User: The target is the ribonuclease P protein component from Eubacteriales.

Target sequence: MTRTTALTENREFKRAYARGKTRAGKYLAVYCFRNRRNAGVNRYGLTVSKKVGNAVQRNRAKRLLRESLRLLEPRMKTGYDLVLVARTRILGARCQQVQSAMEEIFTEFGLIEGPRHD

Starting nanobody, numbered sequentially along its chain: QVQLVESGGGLVQAGDSLRLSCAASGRTFDDLAMGWFRQAPGKERERVASIIDLIDFTDYADSVKGRFTISRDNAKRTLYLQMNTLKPEDTAVYYCAARYNGDHYYWGQGTQVTVSS

Co-folded model of the target and the binder:
């Protein structure tokens, strides 16, 4: 059973936006919706702020989110739909900075165990 | 901290239109997930409309779809609710709400809308 699959339908994105919990940081915003149908998995969507304009910038922003998510995914609780939205400041960030910001948000949602400074 | 002030409520007749405004201060307006809620006497506060400008997202309660329109003006730091074809069941105190980083809602004081038959 996979731990993470992609969100594929627009209404799934809308549900997370409308009904999910939200946290915003410097580089990304996260919308988190508890989905009982996600037995043993999380489902995610990666998207980019409307302020990020050209295709190269948007693809880089998504890649930074994807790489950071891949590093954190093994530590995450399952049963959630997550939409991660890259903000414009992500374009100036290194992967480590994005990962740290993402980890902080996931910790605040209770999706990752343990204190950061353990 | 975010401060929200609603205006534009009042007494109108069924079928009329009304436009609510919500002035926001204290935070970066563009980053707020905002919405309108309402509470009729003796009922739970319910979501009416939501807007997330970051991703061009809007959503509405079924009871107001096609009649109400949420919008925002970033230059004026103002959230709007255009309410058309008002019905007596729309009578409530309307609240502007915002979320910024965390689970906490910031609320305005509310503005009364009364729709007579």
């Amino acid at each position: 059973m996979t731990r993470t699959t992609a969100l594929t339908e627009n209404r799934e994105f809308k549900r997370a936006y409308a009904r999910g919990k939200t946290r915003a940081g410097k580089y990304l915003a996260v919308y988190c919706f508890r989905n009982r149908r996600n037995a043993g998995v999380n489902r995610y969507g990666l998207t980019v702020s409307k302020k990020v304009g050209n295709a190269v910038q948007r693809n880089r922003a998504k890649r930074l989110l994807r790489e950071s998510l891949r590093l954190l995914e093994p530590r995450m609780k399952t049963g959630y739909d997550l939409v991660l939205v890259a903000r414009t400041r992500i374009l100036g960030a290194r992967c480590q900075q994005v990962q740290s910001a993402m980890e902080e948000i996931f910790t605040e949602f209770g999706l990752i165990e343990g204190p950061r400074h353990d | 901290q975010v401060q929200l002030v609603e205006s534009g409520g009042g007494l109108v007749q069924a079928g009329d239109s009304l436009r609510l405004s919500c002035a926001a201060s204290g935070r970066t307006f563009d980053d707020l997930a905002m919405g309108w809620f309402r509470q009729a006497p003796g009922k739970e506060r319910e979501r009416v409309a939501s807007i997330i400008d970051l991703i061009d997202f809007t959503d509405y309660a079924d009871s107001v779809k096609g009649r109400f329109t949420i919008s925002r003006d970033n230059a004026k730091r103002t959230l709007y609710l255009q309410m058309n074809t008002l019905k007596p069941e729309d009578t409530a105190v309307y609240y502007c709400a915002a979320r910024y980083n965390g689970d906490h809602y910031y609320w305005g004081q509310g503005t009364q809308v009364t729709v007579s038959s």

All structures and binding effects here are a prediction model's best guesses, not measurements.

Can the Asp53Arg mutant out-bind the starting nanobody?

Model: No, it is predicted to fall short. Binder Asp53, in CDR2, forms a salt bridge with target Lys50. The mutant cannot be placed reliably, but arginine probably turns that attraction into repulsion. The starting nanobody remains the working design.

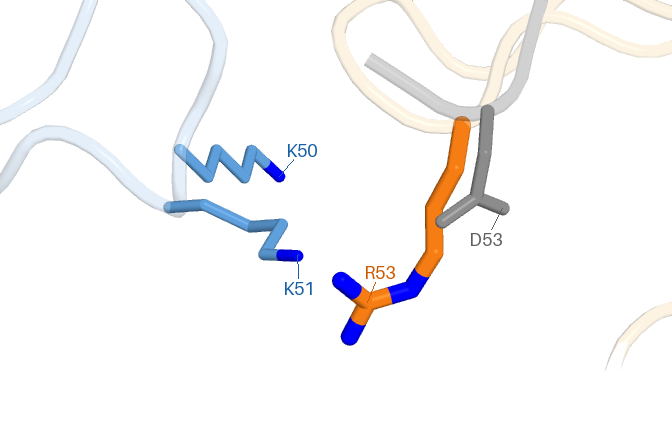
Asp53Arg near target Lys50 and Lys51, with the old side chain gray, the new one orange and target residues blue. The close-ups each come from a single predicted structure, whose polar contacts are dashed; only those that persist from model to model count as bonds in the text.

User: After Ile55Tyr+Phe57Trp, does the binder attach better?

Model: No, it is expected to attach less well. In CDR2, Ile55 rests against target Tyr17 and Val85, and Phe57 against target Lys14 and Tyr17. The larger rings may crowd this patch, though their placement is uncertain and neither edit can be blamed alone.

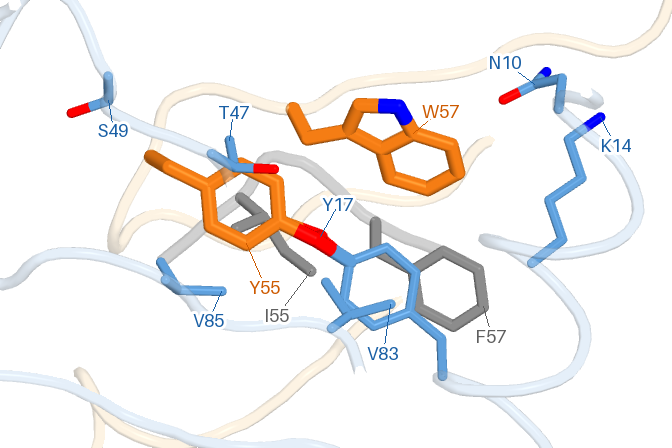
Ile55Tyr+Phe57Trp with target Lys14, Tyr17 and Val85.

User: If we swap in Phe57Gly+Arg99Tyr, does the binder hold on any differently?

Model: Yes, its predicted hold weakens. Glycine removes the Phe57 ring, and tyrosine replaces a CDR3 arginine that hydrogen-bonds to the backbone of target Gly20. Either loss could matter, and the new contacts are unresolved.

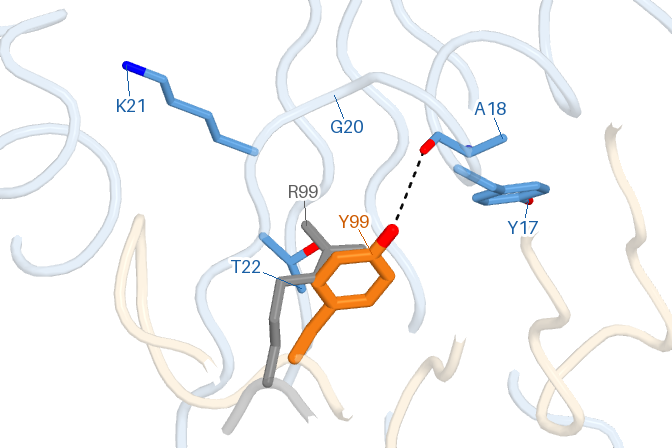
Arg99Tyr with target Tyr17, Ala18 and Gly20.

User: Can Phe57Pro out-bind the working design?

Model: No, it falls short in the prediction. No dependable arrangement emerges, but proline probably cannot cover target Lys14 and Tyr17 as phenylalanine does, and it also constrains the backbone.

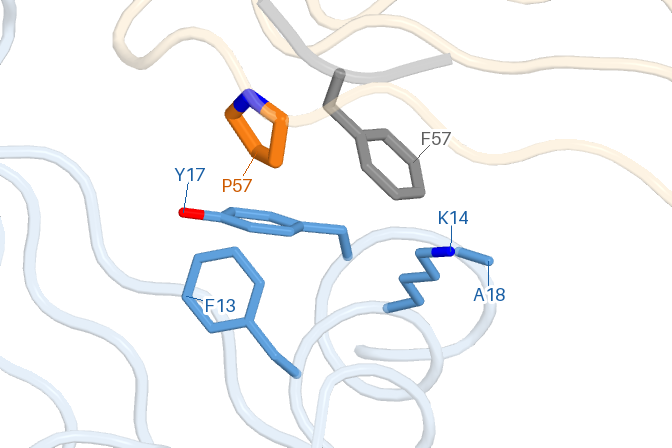
Phe57Pro with target Phe13, Lys14 and Tyr17.

User: Does the binder attach better after Phe57Val?

Model: No, modelled attachment is poorer. Valine's contacts are uncertain, but since it keeps the position hydrophobic, the result suggests that phenylalanine's reach or flat shape matters against target Lys14 and Tyr17.

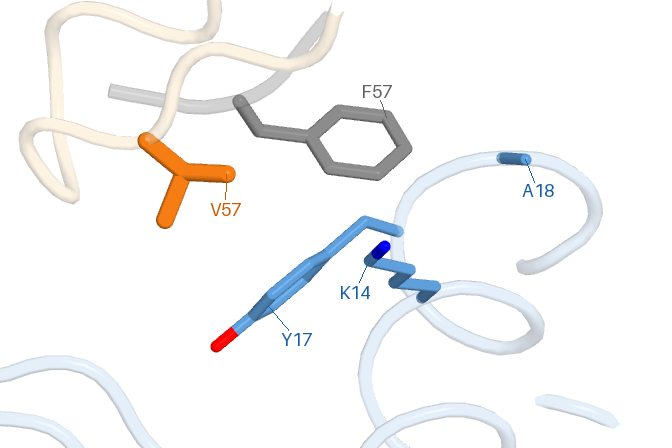
Phe57Val with target Lys14, Tyr17 and Ala18.

User: Does Asp53Gln+Asp59Gln change the binder's hold?

Model: Yes, it is predicted to lose hold. These CDR2 edits neutralize Asp53, which pairs with target Lys50, and Asp59, which only grazes target Lys14. Removing two negative charges may weaken attraction to this basic surface, although there is no trustworthy structure to confirm it.

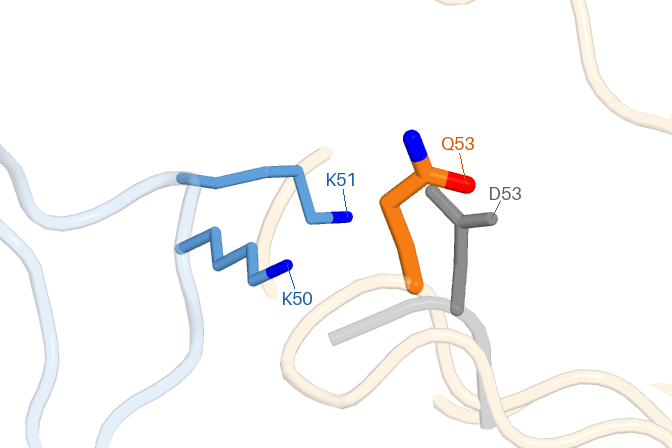
Asp53Gln with target Lys50 and Lys51.

User: Can Ile52Met out-bind the working design?

Model: No, it is computed to fall short. Ile52 in CDR2 nestles against target Tyr17 and Tyr31. The longer, more flexible methionine may fit those rings less well, though where it settles is unclear.

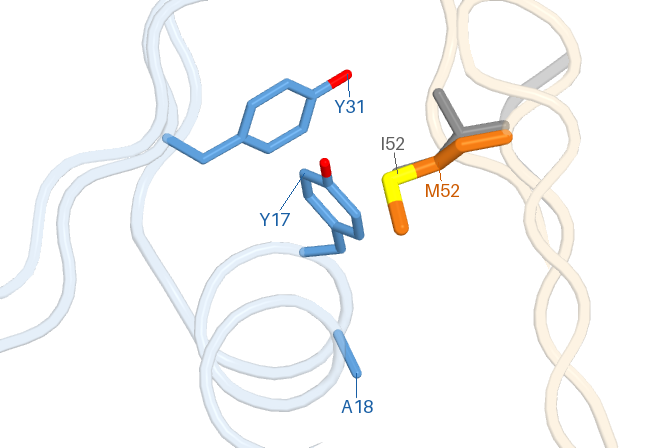
Ile52Met with target Tyr17 and Tyr31.

User: After Asp56Gln+Arg99Trp, is attachment better?

Model: No, it is predicted to be worse. Asp56 in CDR2 only brushes target Lys50, while binder Arg99 bonds to the backbone of target Gly20. Tryptophan may fail to replace that bond, but the geometry is uncertain and the edits' effects cannot be separated.

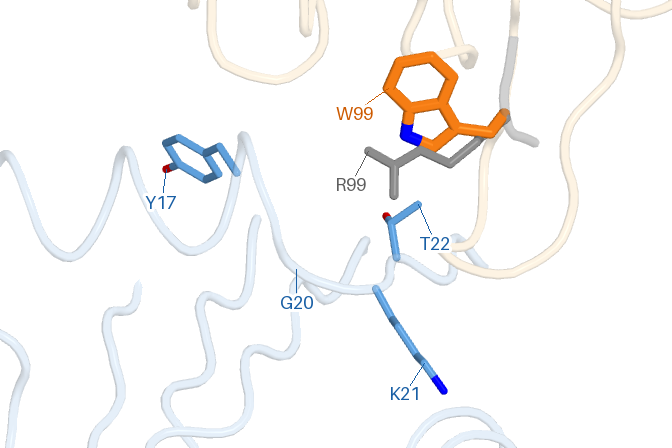
Arg99Trp laid onto the earlier design's pose, with target Tyr17 and Gly20.

User: If we swap in Asp103Arg, does the hold change?

Model: Not really; it is predicted to be about the same. Asp103 in CDR3 lies against target Lys21. Arginine cannot be placed with confidence, but the tie suggests that negative charge is dispensable here.

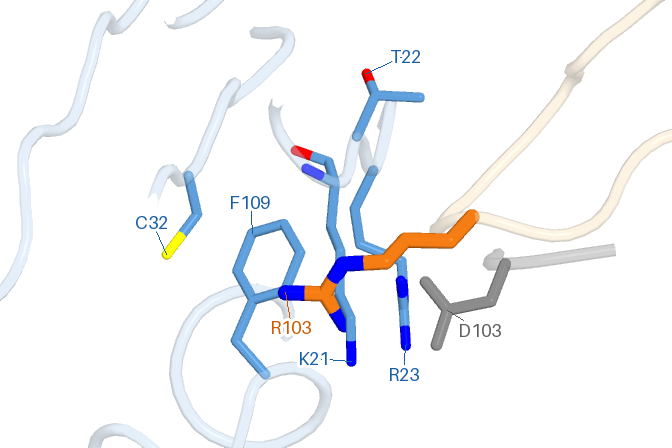
Asp103Arg laid onto the earlier design's pose, with target Lys21 and Arg23.

User: Can Phe57Lys+Arg99His out-bind the working design?

Model: No, it is expected to fall short. Lysine replaces the ring beside target Lys14 with a like charge, and histidine may be too short to reach the backbone of target Gly20. Without a reliable structure, both explanations are tentative. The working design is still the starting sequence.

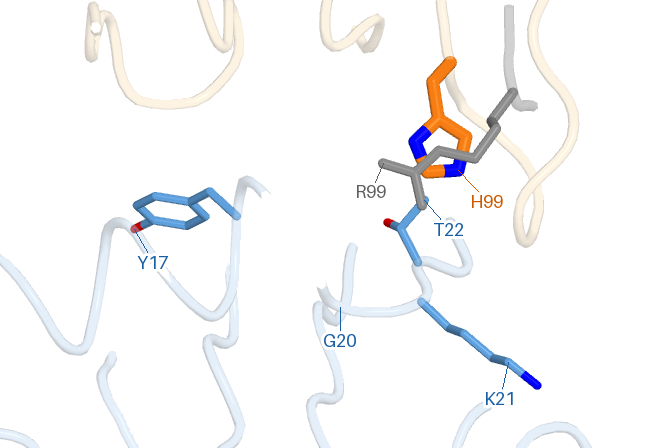
Arg99His with target Tyr17, Gly20 and Lys21.

User: After Ala33Tyr, does the binder attach better?

Model: Yes, it is predicted to attach far better. Ala33 in CDR1 makes no lasting contact, whereas tyrosine reaches target Tyr17 and Ala18. Its ring probably fills space beside this helix that a methyl group leaves empty.

Other contacts appear too: binder Ile55 meets target Ser49, binder Asp59 settles against target Lys14, and binder Arg99 hydrogen-bonds to the backbone of target Ala18. Ala33Tyr joins the working design.

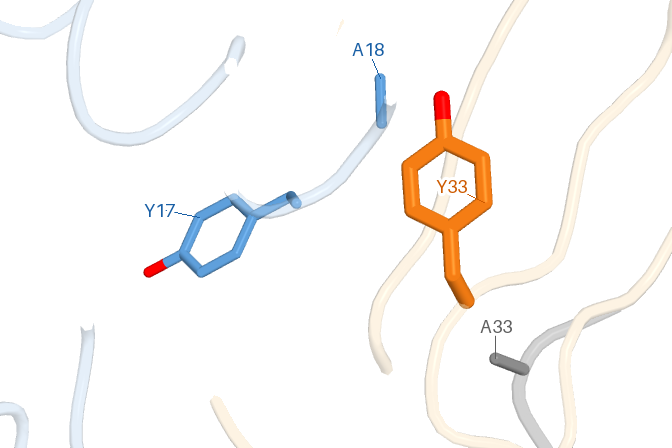
Ala33Tyr with target Tyr17 and Ala18.

User: If we swap in Ile52Val+Asp53Pro, does the binder hold on any differently?

Model: Yes, it holds on better in the prediction. Valine keeps isoleucine's contact with target Tyr17 but loses target Tyr31. Asp53, which by now has a salt bridge and a backbone hydrogen bond with target Lys51, gives way to a proline with no consistent partner. Binder Leu54 also leaves target Arg87.

These losses do not explain the gain. Proline may stiffen CDR2 in a useful shape, but neither edit can be credited alone. Both enter the working design.

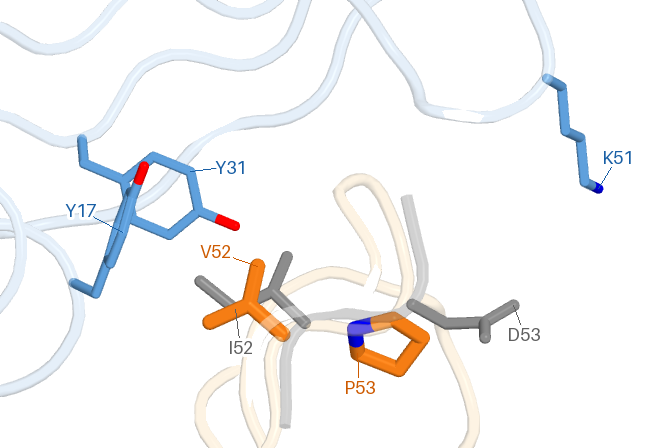
Ile52Val+Asp53Pro with target Tyr17, Tyr31 and Lys51.

User: Can the Leu32Tyr mutant out-bind the working design?

Model: No, it is predicted to fall far short. Leu32 in CDR1 sits against target Ala24 and makes a backbone hydrogen bond with target Tyr31. Tyrosine keeps both and adds target Thr22, but CDR3 pays for it. Binder Asn101 loses its contact with target Arg23 and its bond to the backbone of target Ala24, and binder Gly102 loses its backbone bond to target Thr22. The bulkier ring probably pushes CDR3 off this strand, so leucine stays.

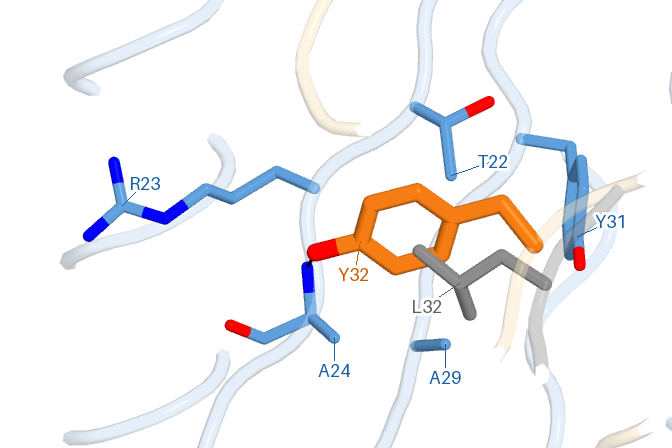
Leu32Tyr with target Thr22, Arg23, Ala24 and Tyr31.

User: Does the binder attach better after Asp103Tyr?

Model: Yes, modelled attachment improves. Aspartate touches only target Lys21, while tyrosine covers both Gly20 and Lys21, and binder Arg99 gains packing against target Ala18. Since arginine made no difference here earlier, the benefit probably comes from the ring's broad surface more than from removing the negative charge. Asp103Tyr is carried forward.

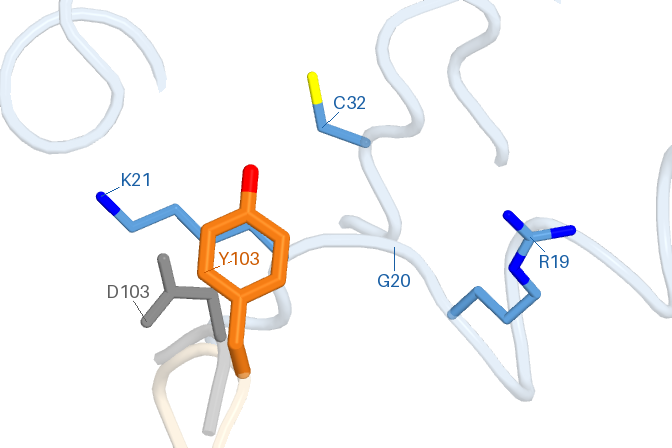
Asp103Tyr with target Gly20 and Lys21.

User: If we swap in Leu54Arg, does the hold change?

Model: Yes, the binder is expected to lose hold. Leu54 in CDR2 makes a hydrophobic contact with target Val85. Arginine instead lies against target Arg87, where the two positive charges probably repel. Target Lys51 also loses its backbone hydrogen bond with binder Pro53 and its packing with binder Asp56. The working design keeps leucine.

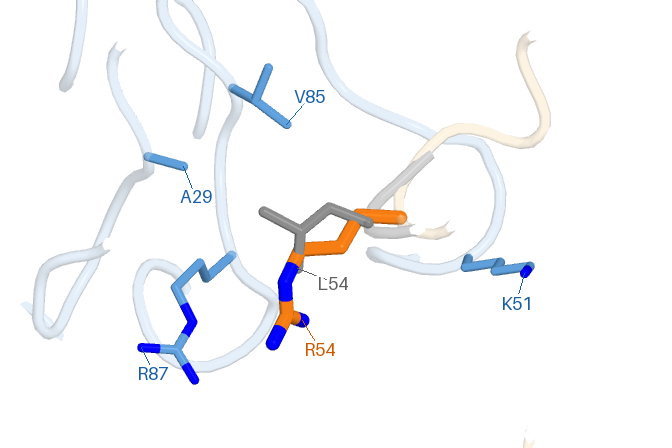
Leu54Arg with target Lys51, Val85 and Arg87.

User: Can the Asp30Glu+Phe57Arg mutant out-bind the working design?

Model: No, it is computed to fall far short. Asp30 in CDR1 touches target Ala24 and forms a salt bridge with target Arg87, and glutamate keeps neither. At position 57, the ring's packing against target Lys14 and Tyr17 gives way to glancing contacts with target Asn10, Phe13 and Tyr17.

Binder Asp31 takes over both contacts of Asp30, but binder Leu32 loses target Thr22, Arg23 and Ala24. Losing the ring fits the earlier results at position 57, though either edit may contribute. Neither is kept.

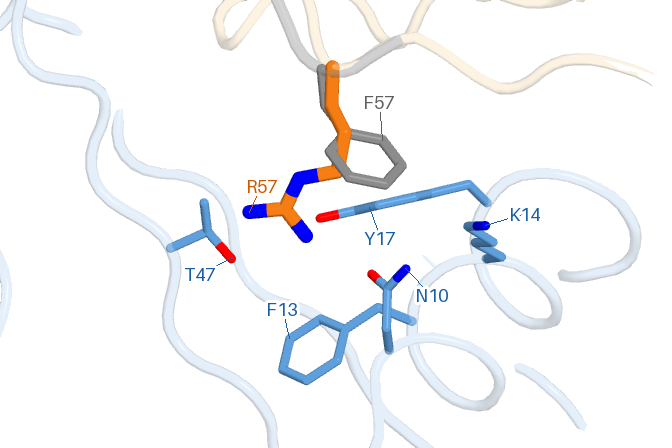
Phe57Arg with target Asn10, Phe13, Lys14 and Tyr17.

User: After Asp30Leu, does the binder attach better?

Model: No, predicted attachment is about as before. Leucine gives up aspartate's contacts with target Ala24 and Arg87, and binder Leu32 loses target Thr22. However, binder Asp31 picks up the salt bridge to target Arg87, which probably compensates. The working design keeps Asp30.

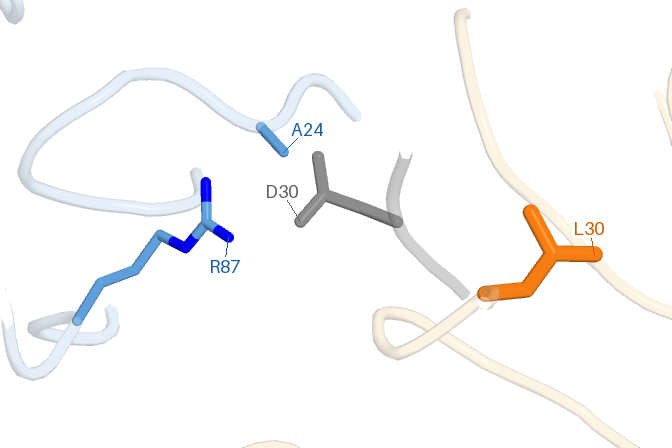
Asp30Leu with target Ala24 and Arg87.

User: Which design comes out best overall?

Model: The one carrying Ala33Tyr+Ile52Val+Asp53Pro+Asp103Tyr. It is predicted to bind far better than the starting nanobody, and its interface is modelled with confidence.

Final sequence: QVQLVESGGGLVQAGDSLRLSCAASGRTFDDLYMGWFRQAPGKERERVASIVPLIDFTDYADSVKGRFTISRDNAKRTLYLQMNTLKPEDTAVYYCAARYNGYHYYWGQGTQVTVSS

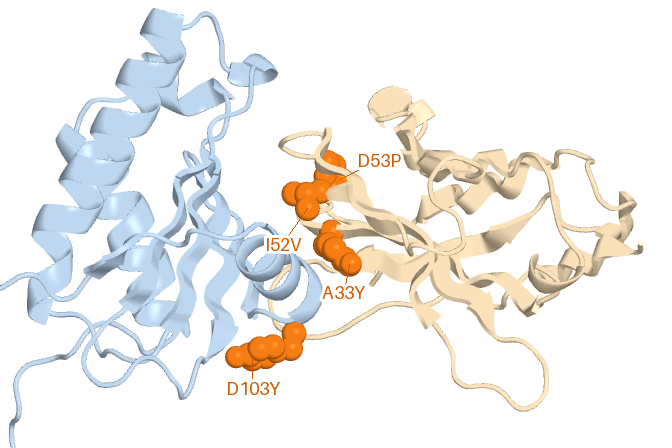
The whole final complex, with the target pale blue, the binder pale orange and the side chains that differ from the start as orange spheres.

User: What does this target want from a binder?

Model: The predictions favor aromatic rings along the target's helix and the turn after it: binder Phe57 on target Lys14 and Tyr17, binder Tyr33 on target Tyr17 and Ala18, and binder Tyr103 on target Gly20 and Lys21. Binder Arg99 adds hydrogen bonds to the backbone there.

Along the target strand from Thr22 to Ala24, they favor leucine at binder position 32, which seems to leave room for hydrogen bonds from CDR3 residues 100 to 102. In CDR2 they favor Val52 and Pro53 together, with hydrophobic Leu54 on target Val85 and Ile55 on target Thr47 and Ser49. Binder Asp30, Asp56 and Asp59 pair with target Arg87, Lys51 and Lys14 respectively, although binder Asp31 can apparently stand in for Asp30.

The predictions argue against replacing binder Phe57, putting arginine at 53 or 54 beside the target's positive charges, or using longer or bulkier side chains such as methionine at 52 and tyrosine at 32.